Study problems: a nanobody against a nif11-like leader peptide

The target is a putative ribosomally synthesized peptide with a nif11-like leader, from Prolixibacteraceae.

Target sequence: MAINDAMKFIRESQKDYELRKQVNQCTPDDLFEKLKALGYEFDQSEFEESINMMHVKCQFEEQANQLMQTDMWFKMLLS

Starting nanobody, numbered sequentially along the chain shown, as is the target: QVQLVETGGGLVQAGGSLRLSCATSGFTLRLYISGWYRQAPGKERELVASIVAKPYTNYADSVKGRFTISRDNAKNTISLEMNSLKPDDTAVYYCNIRQPFEPGENNWGQGTQVTVSS

Predicted starting complex, target first:
């Protein structure tokens, strides 16, 4: 559930501008509670592991770039 | 309206220090990737340092250990502390911001001159 939810969030946030807009309204303190309410239950370490797992499987520059953008975005959300 | 204003450049002796500051307004700085670039005469503009969020920073190899980027989101300020300056660091320094996932957003300041004399 935890890694699967993180991977699902990563994939869906790359495709869904409105999801990103909603998540951008979070404070660092309420981020994971908001994500759980949206159907994504995971912690920071599970997110980071999911990024690493998905990055290892990338075969194209664009896939790796999208993961890098998602990773940077999530780091900003926690800042 | 997005604004970036660099200050803190000047003339300094080799081995000296400077602190550059970039005052920002018109946007939420926390949600932007912030950076410093430089351009010497006859050369292309190059990345010097960038910050996504503390502690997530990147530096050009030529400045690692000597320069430190920082950001104060409450004060809307991006800073570059430059130590152990060398003549090769002479350039116009620009601050820059961009958003993740968004193509083509490049907001630049007007630049501040840094000149390092031997």

Structures and binding outcomes here are all computed predictions; none has been measured in a laboratory.

1. Problem: I need a binder at least as good as the reference, which for now is the starting design. Does the Glu102 to Gly candidate clear that bar?
Solution: No, it is predicted to fall short. Glu102, in the binder's third CDR loop, only grazes target Tyr17 and Arg20, and the candidate has no reliable modelled position. Glycine removes a negative charge near the positive Arg20, which may be the cost. The reference stays.

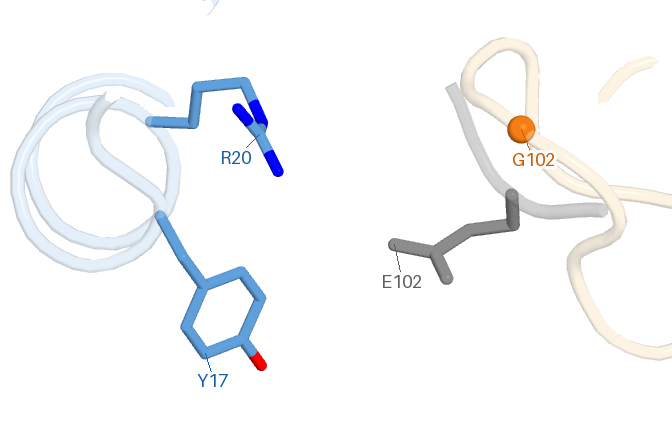
Glu102 to Gly in close-up: old side chain gray, new one orange, target residues Tyr17 and Arg20 blue. Only one of the repeated predictions is pictured each time, with dashes for its possible hydrogen bonds; the text follows the consensus of the predictions, so the two can differ.

2. Problem: Is binding impaired by Leu31 to Asp?
Solution: Yes, badly, by prediction. Leu31, in the first CDR loop, lies lightly against target Asn24 and Met76. Aspartate puts a negative charge beside the greasy methionine, a likely mismatch, and the model can't place the candidate with confidence. The reference is unchanged.

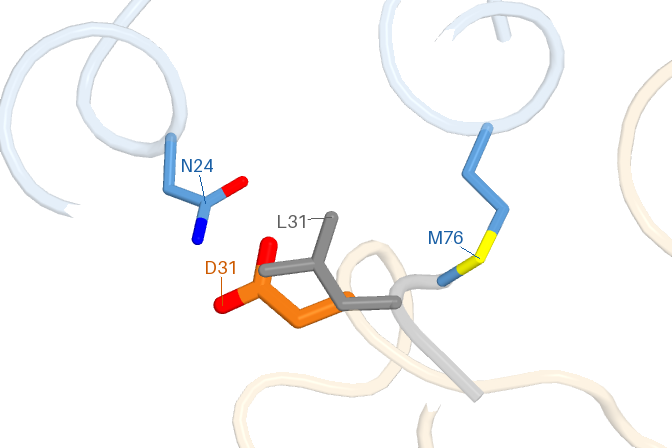
Close-up of Leu31 to Asp, with target residues Asn24 and Met76.

3. Problem: Good or bad for binding: Leu31 to Phe, Val52 to Pro, Tyr56 to Phe and Phe101 to Tyr, made together?
Solution: Bad, and by a large predicted margin. In the reference, Val52 (second CDR loop) rests on target Met72 and Met76, Tyr56 (same loop) on Lys75, and Leu31 lightly on Asn24 and Met76. Phe101 (third loop) covers Arg20, Gln69, Thr70 and Trp73, and its backbone hydrogen-bonds to Gln69. None of this can be traced in the candidate, whose pose is uncertain. With four mutations at once, the blame can't be assigned. The reference stays.

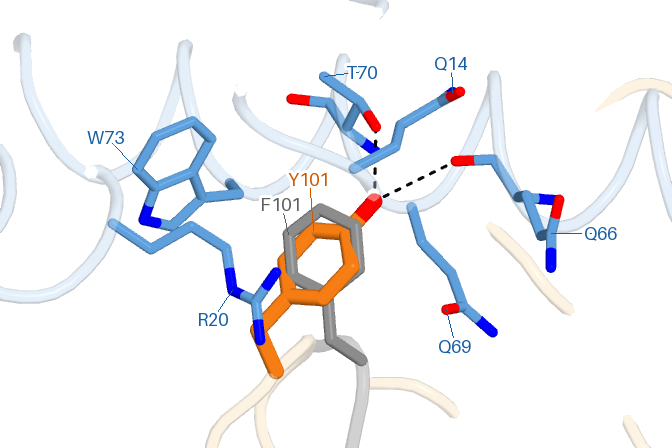
Close-up of Phe101 to Tyr, with target residues Gln14, Arg20, Gln66, Gln69, Thr70 and Trp73.

4. Problem: I need a binder at least as good as the reference. Does the candidate with Arg30 to Ser, Ala53 to Met, Tyr56 to Glu and Arg98 to Gln clear that bar?
Solution: No, it is predicted to fall far short. Arg30 (first loop) hydrogen-bonds through its side chain to the backbone of target Met76, and Tyr56 lies on Lys75. Ala53 (second loop) just reaches Lys75, Met76 and Ser79; Arg98 (third loop) just reaches Gln69 and Met72. The candidate's own contacts are unclear. Serine is much shorter than arginine, so the Met76 bond may be lost, but the mutations aren't separated. The reference stays.

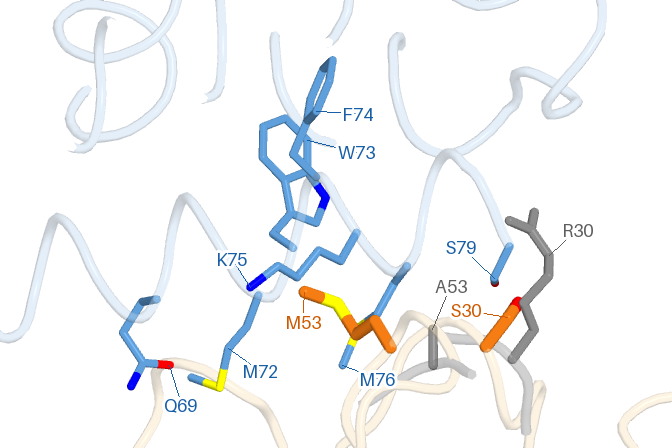
Close-up of Arg30 to Ser and Ala53 to Met, laid onto the earlier design's pose, with target residues Gln69, Met72, Trp73, Phe74, Lys75, Met76 and Ser79.

5. Problem: Is binding impaired by Val52 to Tyr?
Solution: Not at all; it is predicted to be enhanced. Residue 52 keeps its contacts with target Met72 and Met76, and neighboring Leu31 now settles more firmly on Met76. Tyrosine's larger, aromatic side chain probably covers more of this methionine-rich surface than valine can. Tyr52 is carried forward in the new reference.

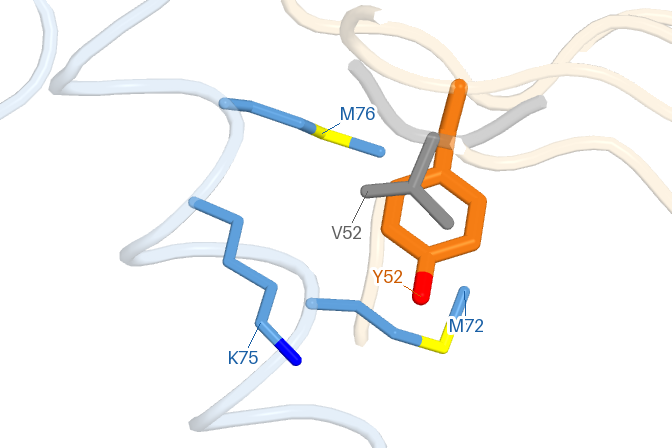
Close-up of Val52 to Tyr, with target residues Met72, Lys75 and Met76.

6. Problem: Good or bad for binding: Ile33 to Val, Tyr56 to Ser, Arg98 to Tyr and Phe101 to Met, made together?
Solution: Good, according to the prediction. Val33 (first loop) keeps target Met76 but gives up Met72, and Ser56 loses Lys75. Tyr98 swaps a light touch on Gln69 for one on Met72. Met101 still covers Gln14, Arg20, Gln69, Thr70 and Trp73, though without the backbone hydrogen bond to Gln69. Elsewhere, Ala53 gains Lys75, Lys54 gains Ser79, and Pro100 trades Trp73 for Gln69. Flexible, greasy methionine may suit that mixed patch, but the gain belongs to the set. All four mutations join Tyr52 in the new reference.

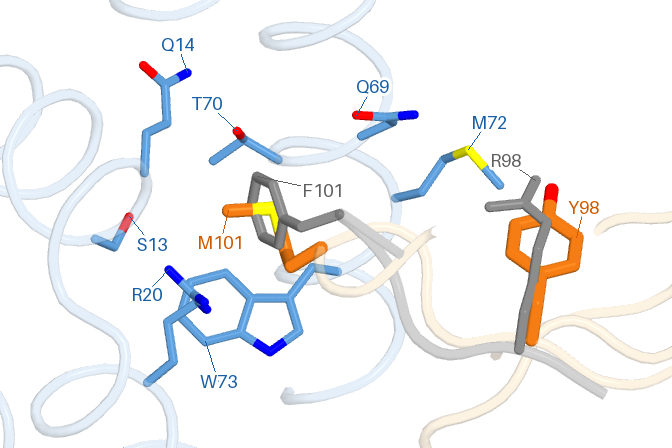
Close-up of Phe101 to Met and Arg98 to Tyr, with target residues Ser13, Gln14, Arg20, Gln69, Thr70, Met72 and Trp73.

7. Problem: I need a binder at least as good as the reference. Does the Tyr32 to Lys candidate clear that bar?
Solution: No, it is expected to fall short. Residue 32, in the first loop, only brushes target Met76 before and after. Around it, Leu31 gains Leu77 and Val33 gains Met72, but Arg30 loses its hydrogen bond to the backbone of Met76. Losing tyrosine's aromatic ring may disturb the loop. The reference stays.

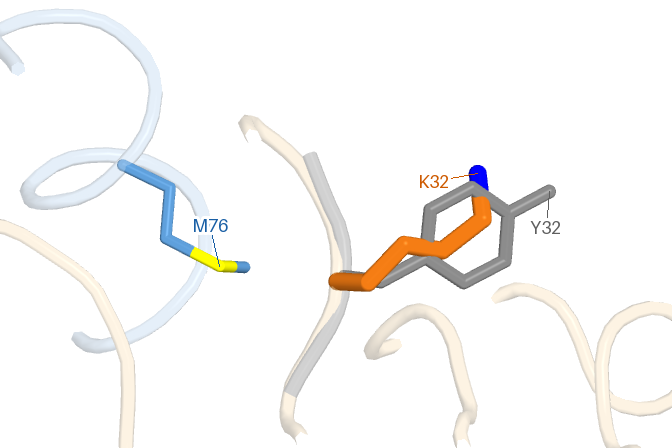
Close-up of Tyr32 to Lys, with target residue Met76.

8. Problem: Is binding impaired by Arg30 to Val, Ala53 to Leu, Pro100 to Leu and Glu102 to Val, made together?
Solution: Yes, severely, by prediction. In the reference, Arg30's side chain hydrogen-bonds to the backbone of target Cys26, Met76 and Leu77 and lies on Ser79. Ala53 meets Lys75, Pro100 (third loop) meets Gln69, Met72 and Met76, and Glu102 touches Tyr17 and forms a salt bridge with Arg20. The candidate can't be placed dependably. Valine can't replace either charged side chain's polar bonds, a plausible part of the loss. The reference stays.

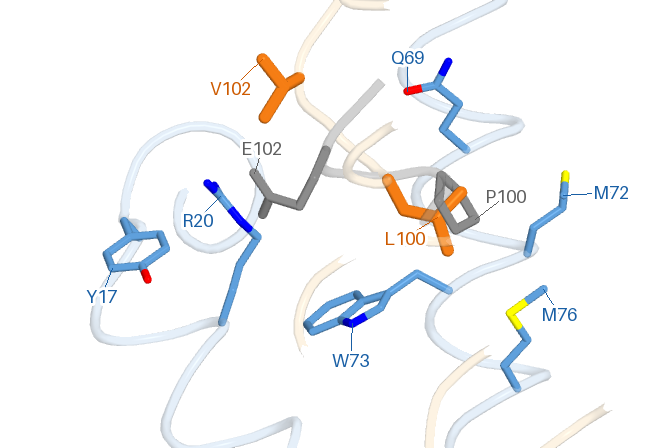
Close-up of Pro100 to Leu and Glu102 to Val, with target residues Tyr17, Arg20, Gln69, Met72, Trp73 and Met76.

9. Problem: Good or bad for binding: Arg30 to Gln, Val33 to Ala, Tyr52 to Lys and Pro100 to Leu, made together?
Solution: Bad, with a large predicted loss. Tyr52 spans target Met72, Lys75 and Met76, Val33 sits on Met76, and Arg30 and Pro100 hold the contacts given in problem 8. No trustworthy arrangement emerges for the candidate. Lysine at 52 would set a positive charge near the target's own Lys75, which may contribute. The reference stays.

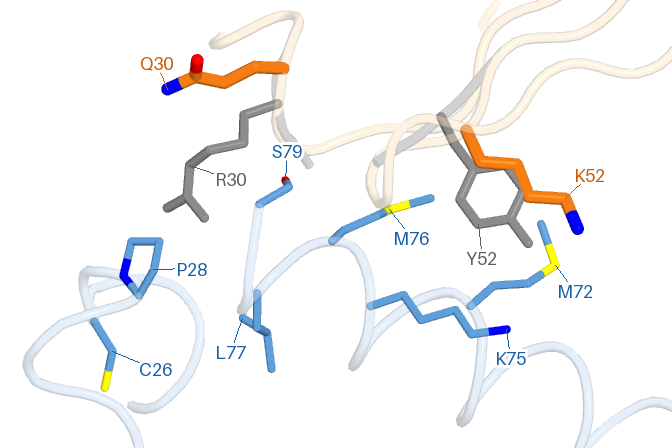
Close-up of Tyr52 to Lys and Arg30 to Gln, laid onto the earlier design's pose, with target residues Cys26, Pro28, Met72, Lys75, Met76, Leu77 and Ser79.

10. Problem: I need a binder at least as good as the reference. Does the Tyr52 to Phe candidate clear that bar?
Solution: No, it is predicted to fall short. Phe52 keeps the same partners as Tyr52, target Met72, Lys75 and Met76, so the contacts don't explain the loss. The only chemical difference is tyrosine's hydroxyl, which presumably helps in some way. The reference stays.

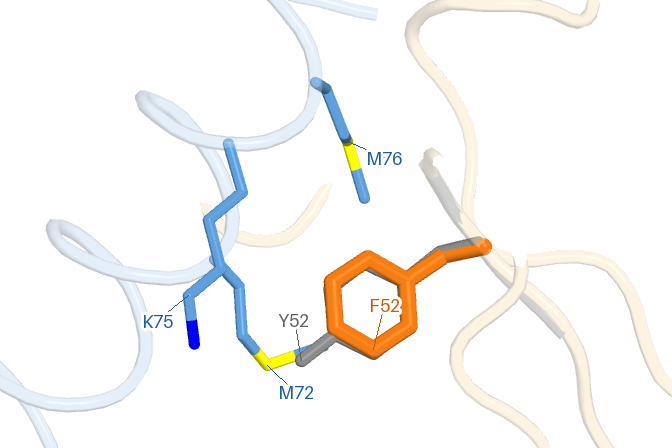
Close-up of Tyr52 to Phe, with target residues Met72, Lys75 and Met76.

11. Problem: Is binding impaired by Leu31 to Met, Tyr52 to Ser, Pro100 to Arg and Glu102 to Gln, made together?
Solution: Yes, heavily, by prediction. Leu31 rests on target Asn24 and Met76, Tyr52 on Met72, Lys75 and Met76, and Pro100 on Gln69, Met72 and Met76, while Glu102 pairs with Arg20. The candidate's interface is unresolved. Glutamine is neutral, so the salt bridge would go, though any of the four could matter. The reference stays.

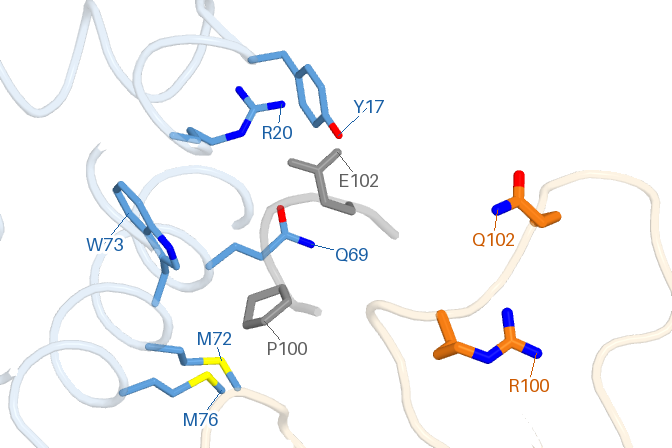
Close-up of Pro100 to Arg and Glu102 to Gln, laid onto the earlier design's pose, with target residues Tyr17, Arg20, Gln69, Met72, Trp73 and Met76.

12. Problem: Good or bad for binding: Pro100 to Gln?
Solution: Bad, and far worse by prediction. Pro100 nestles against target Gln69, Met72 and Met76; with glutamine, the model no longer settles on a pose. This mutation is alone, so the loss is its own. Proline's compact, rigid ring gives way to a longer, flexible chain, which may be the trouble. The reference stays.

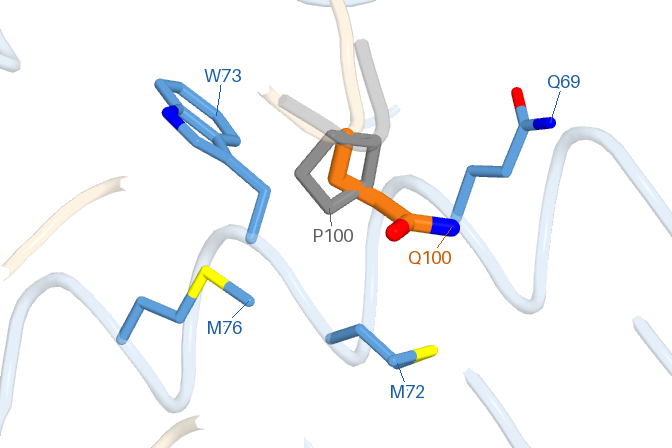
Close-up of Pro100 to Gln, with target residues Gln69, Met72, Trp73 and Met76.

13. Problem: I need a binder at least as good as the reference. Does the candidate with Arg30 to Lys, Leu31 to Pro, Tyr52 to Trp and Tyr98 to Phe clear that bar?
Solution: No, it is predicted to fall far short. Arg30 bonds to the backbone of target Cys26, Met76 and Leu77, Leu31 covers Asn24 and Met76, Tyr52 spans Met72, Lys75 and Met76, and Tyr98 grazes Met72. Where these go in the candidate is uncertain. Lysine keeps arginine's charge but offers fewer hydrogen bonds, one possible factor among four. The reference stays.

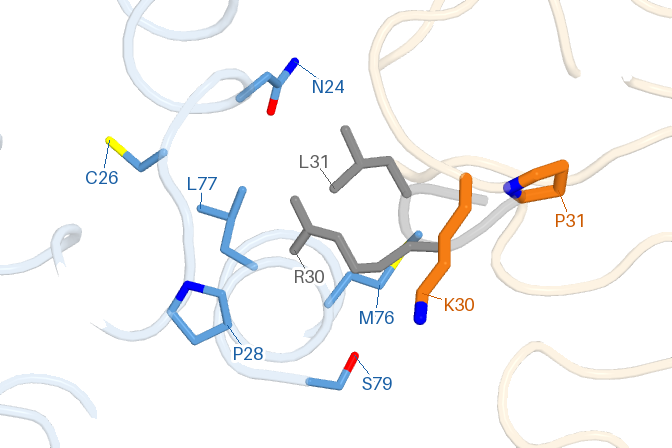
Close-up of Arg30 to Lys and Leu31 to Pro, with target residues Asn24, Cys26, Pro28, Met76, Leu77 and Ser79.

14. Problem: Is binding impaired by Pro100 to Leu?
Solution: Yes, strongly, by prediction. Yet Leu100 meets the same target residues as Pro100: Gln69, Met72 and Met76. The contact pattern therefore doesn't account for the drop. Leucine is greasy too, so what is missing may be proline's rigidity. The reference stays.

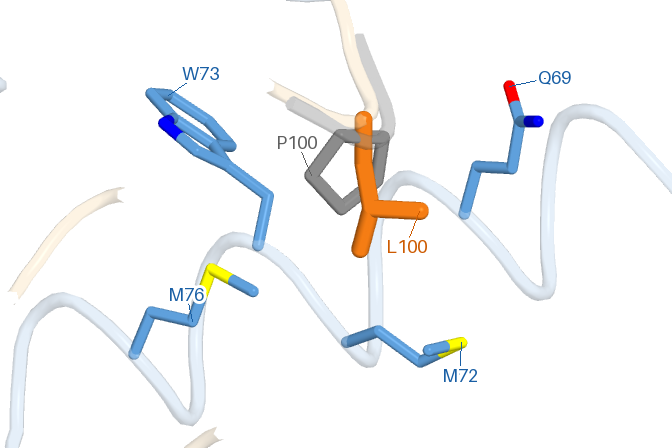
Close-up of Pro100 to Leu, with target residues Gln69, Met72, Trp73 and Met76.

15. Problem: Good or bad for binding: Arg30 to Tyr, Leu31 to Phe, Tyr52 to Trp and Pro100 to Tyr, made together?
Solution: Bad, by a wide predicted margin. The mutations replace Arg30's bonds to the target backbone, Leu31's hold on target Asn24 and Met76, and the Tyr52 and Pro100 contacts around Met72 and Met76. Nothing firm can be read from the candidate's pose. Three of the new side chains are bulkier than the old, so crowding is possible, but no single one can be blamed. The reference stays.

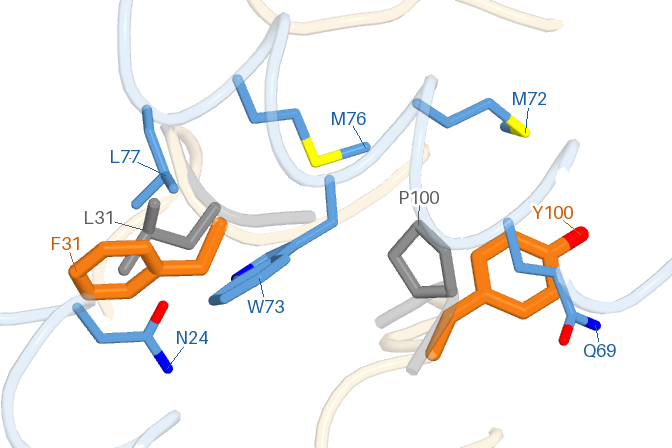
Close-up of Pro100 to Tyr and Leu31 to Phe, laid onto the earlier design's pose, with target residues Asn24, Gln69, Met72, Trp73, Met76 and Leu77.

16. Problem: I need a binder at least as good as the reference. Does the candidate with Leu31 to Val, Tyr98 to Ser, Pro100 to Ala and Glu102 to Gln clear that bar?
Solution: No, it is expected to fall far short. Leu31 covers target Asn24 and Met76, Tyr98 brushes Met72, Pro100 sits on Gln69, Met72 and Met76, and Glu102 pairs with Arg20. The candidate's contacts can't be stated confidently. Every new side chain is uncharged and none is larger than the old, so lost coverage and charge may combine. The reference stays.

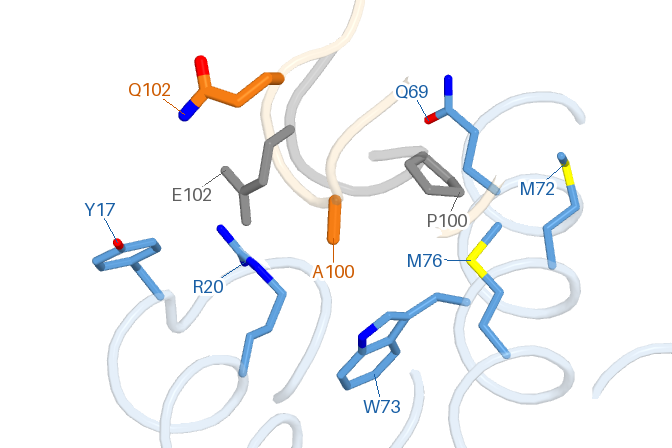
Close-up of Pro100 to Ala and Glu102 to Gln, laid onto the earlier design's pose, with target residues Tyr17, Arg20, Gln69, Met72, Trp73 and Met76.

17. Problem: Is binding impaired by Arg30 to Leu, Tyr32 to Met, Tyr52 to Val and Met101 to Trp, made together?
Solution: Yes, greatly, by prediction. Arg30's polar bonds, Tyr32's light touch on target Met76, Tyr52's cover over Met72, Lys75 and Met76, and Met101's broad contact with Gln14, Arg20, Gln69, Thr70 and Trp73 are all put at risk, and the candidate has no clear pose. Leucine can't hydrogen-bond through its side chain as arginine does, a likely but unisolated cost. The reference stays.

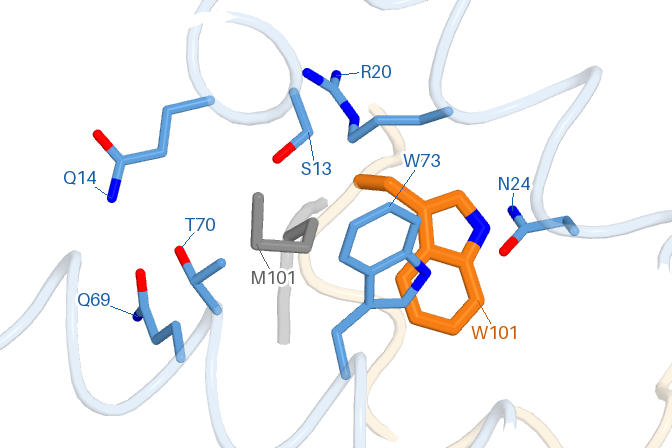
Close-up of Met101 to Trp, laid onto the earlier design's pose, with target residues Ser13, Gln14, Arg20, Asn24, Gln69, Thr70 and Trp73.

The best design overall is the reference set in problem 6, carrying Val33, Tyr52, Ser56, Tyr98 and Met101. It is predicted to bind far better than the start, with moderate confidence in its interface.

Final design: QVQLVETGGGLVQAGGSLRLSCATSGFTLRLYVSGWYRQAPGKERELVASIYAKPSTNYADSVKGRFTISRDNAKNTISLEMNSLKPDDTAVYYCNIYQPMEPGENNWGQGTQVTVSS

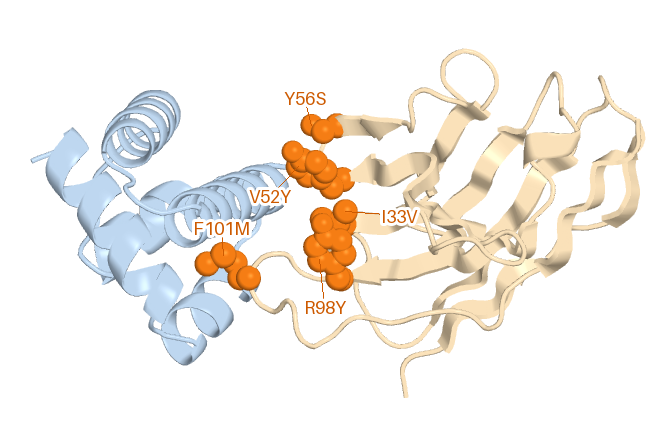
The whole final complex, target pale blue and binder pale orange, with the side chains that differ from the start as orange spheres.

What this target wants from a binder

The predictions favor a greasy, partly aromatic surface over target Met72 and Met76, framed by a few polar anchors. The clearest lessons come from single mutations. Position 52 favors tyrosine: valine and phenylalanine both rank lower. Position 100 favors proline, since glutamine and even leucine cost a great deal. Position 31 should avoid a negative charge, and leucine is the safest choice seen. Position 32 prefers tyrosine to lysine. Position 102 favors glutamate over glycine, in keeping with its salt bridge to target Arg20.

Other lessons are less certain because mutations came together. Arginine at 30 looks worth keeping for its bonds to the target's backbone, as every group that replaces it fares far worse. Methionine at 101, valine at 33, serine at 56 and tyrosine at 98 succeed as a set, so their separate worth is unknown. Above all, the predictions advise against changing several contact positions at once, and against assuming that a side chain keeping the same contacts will keep the same binding.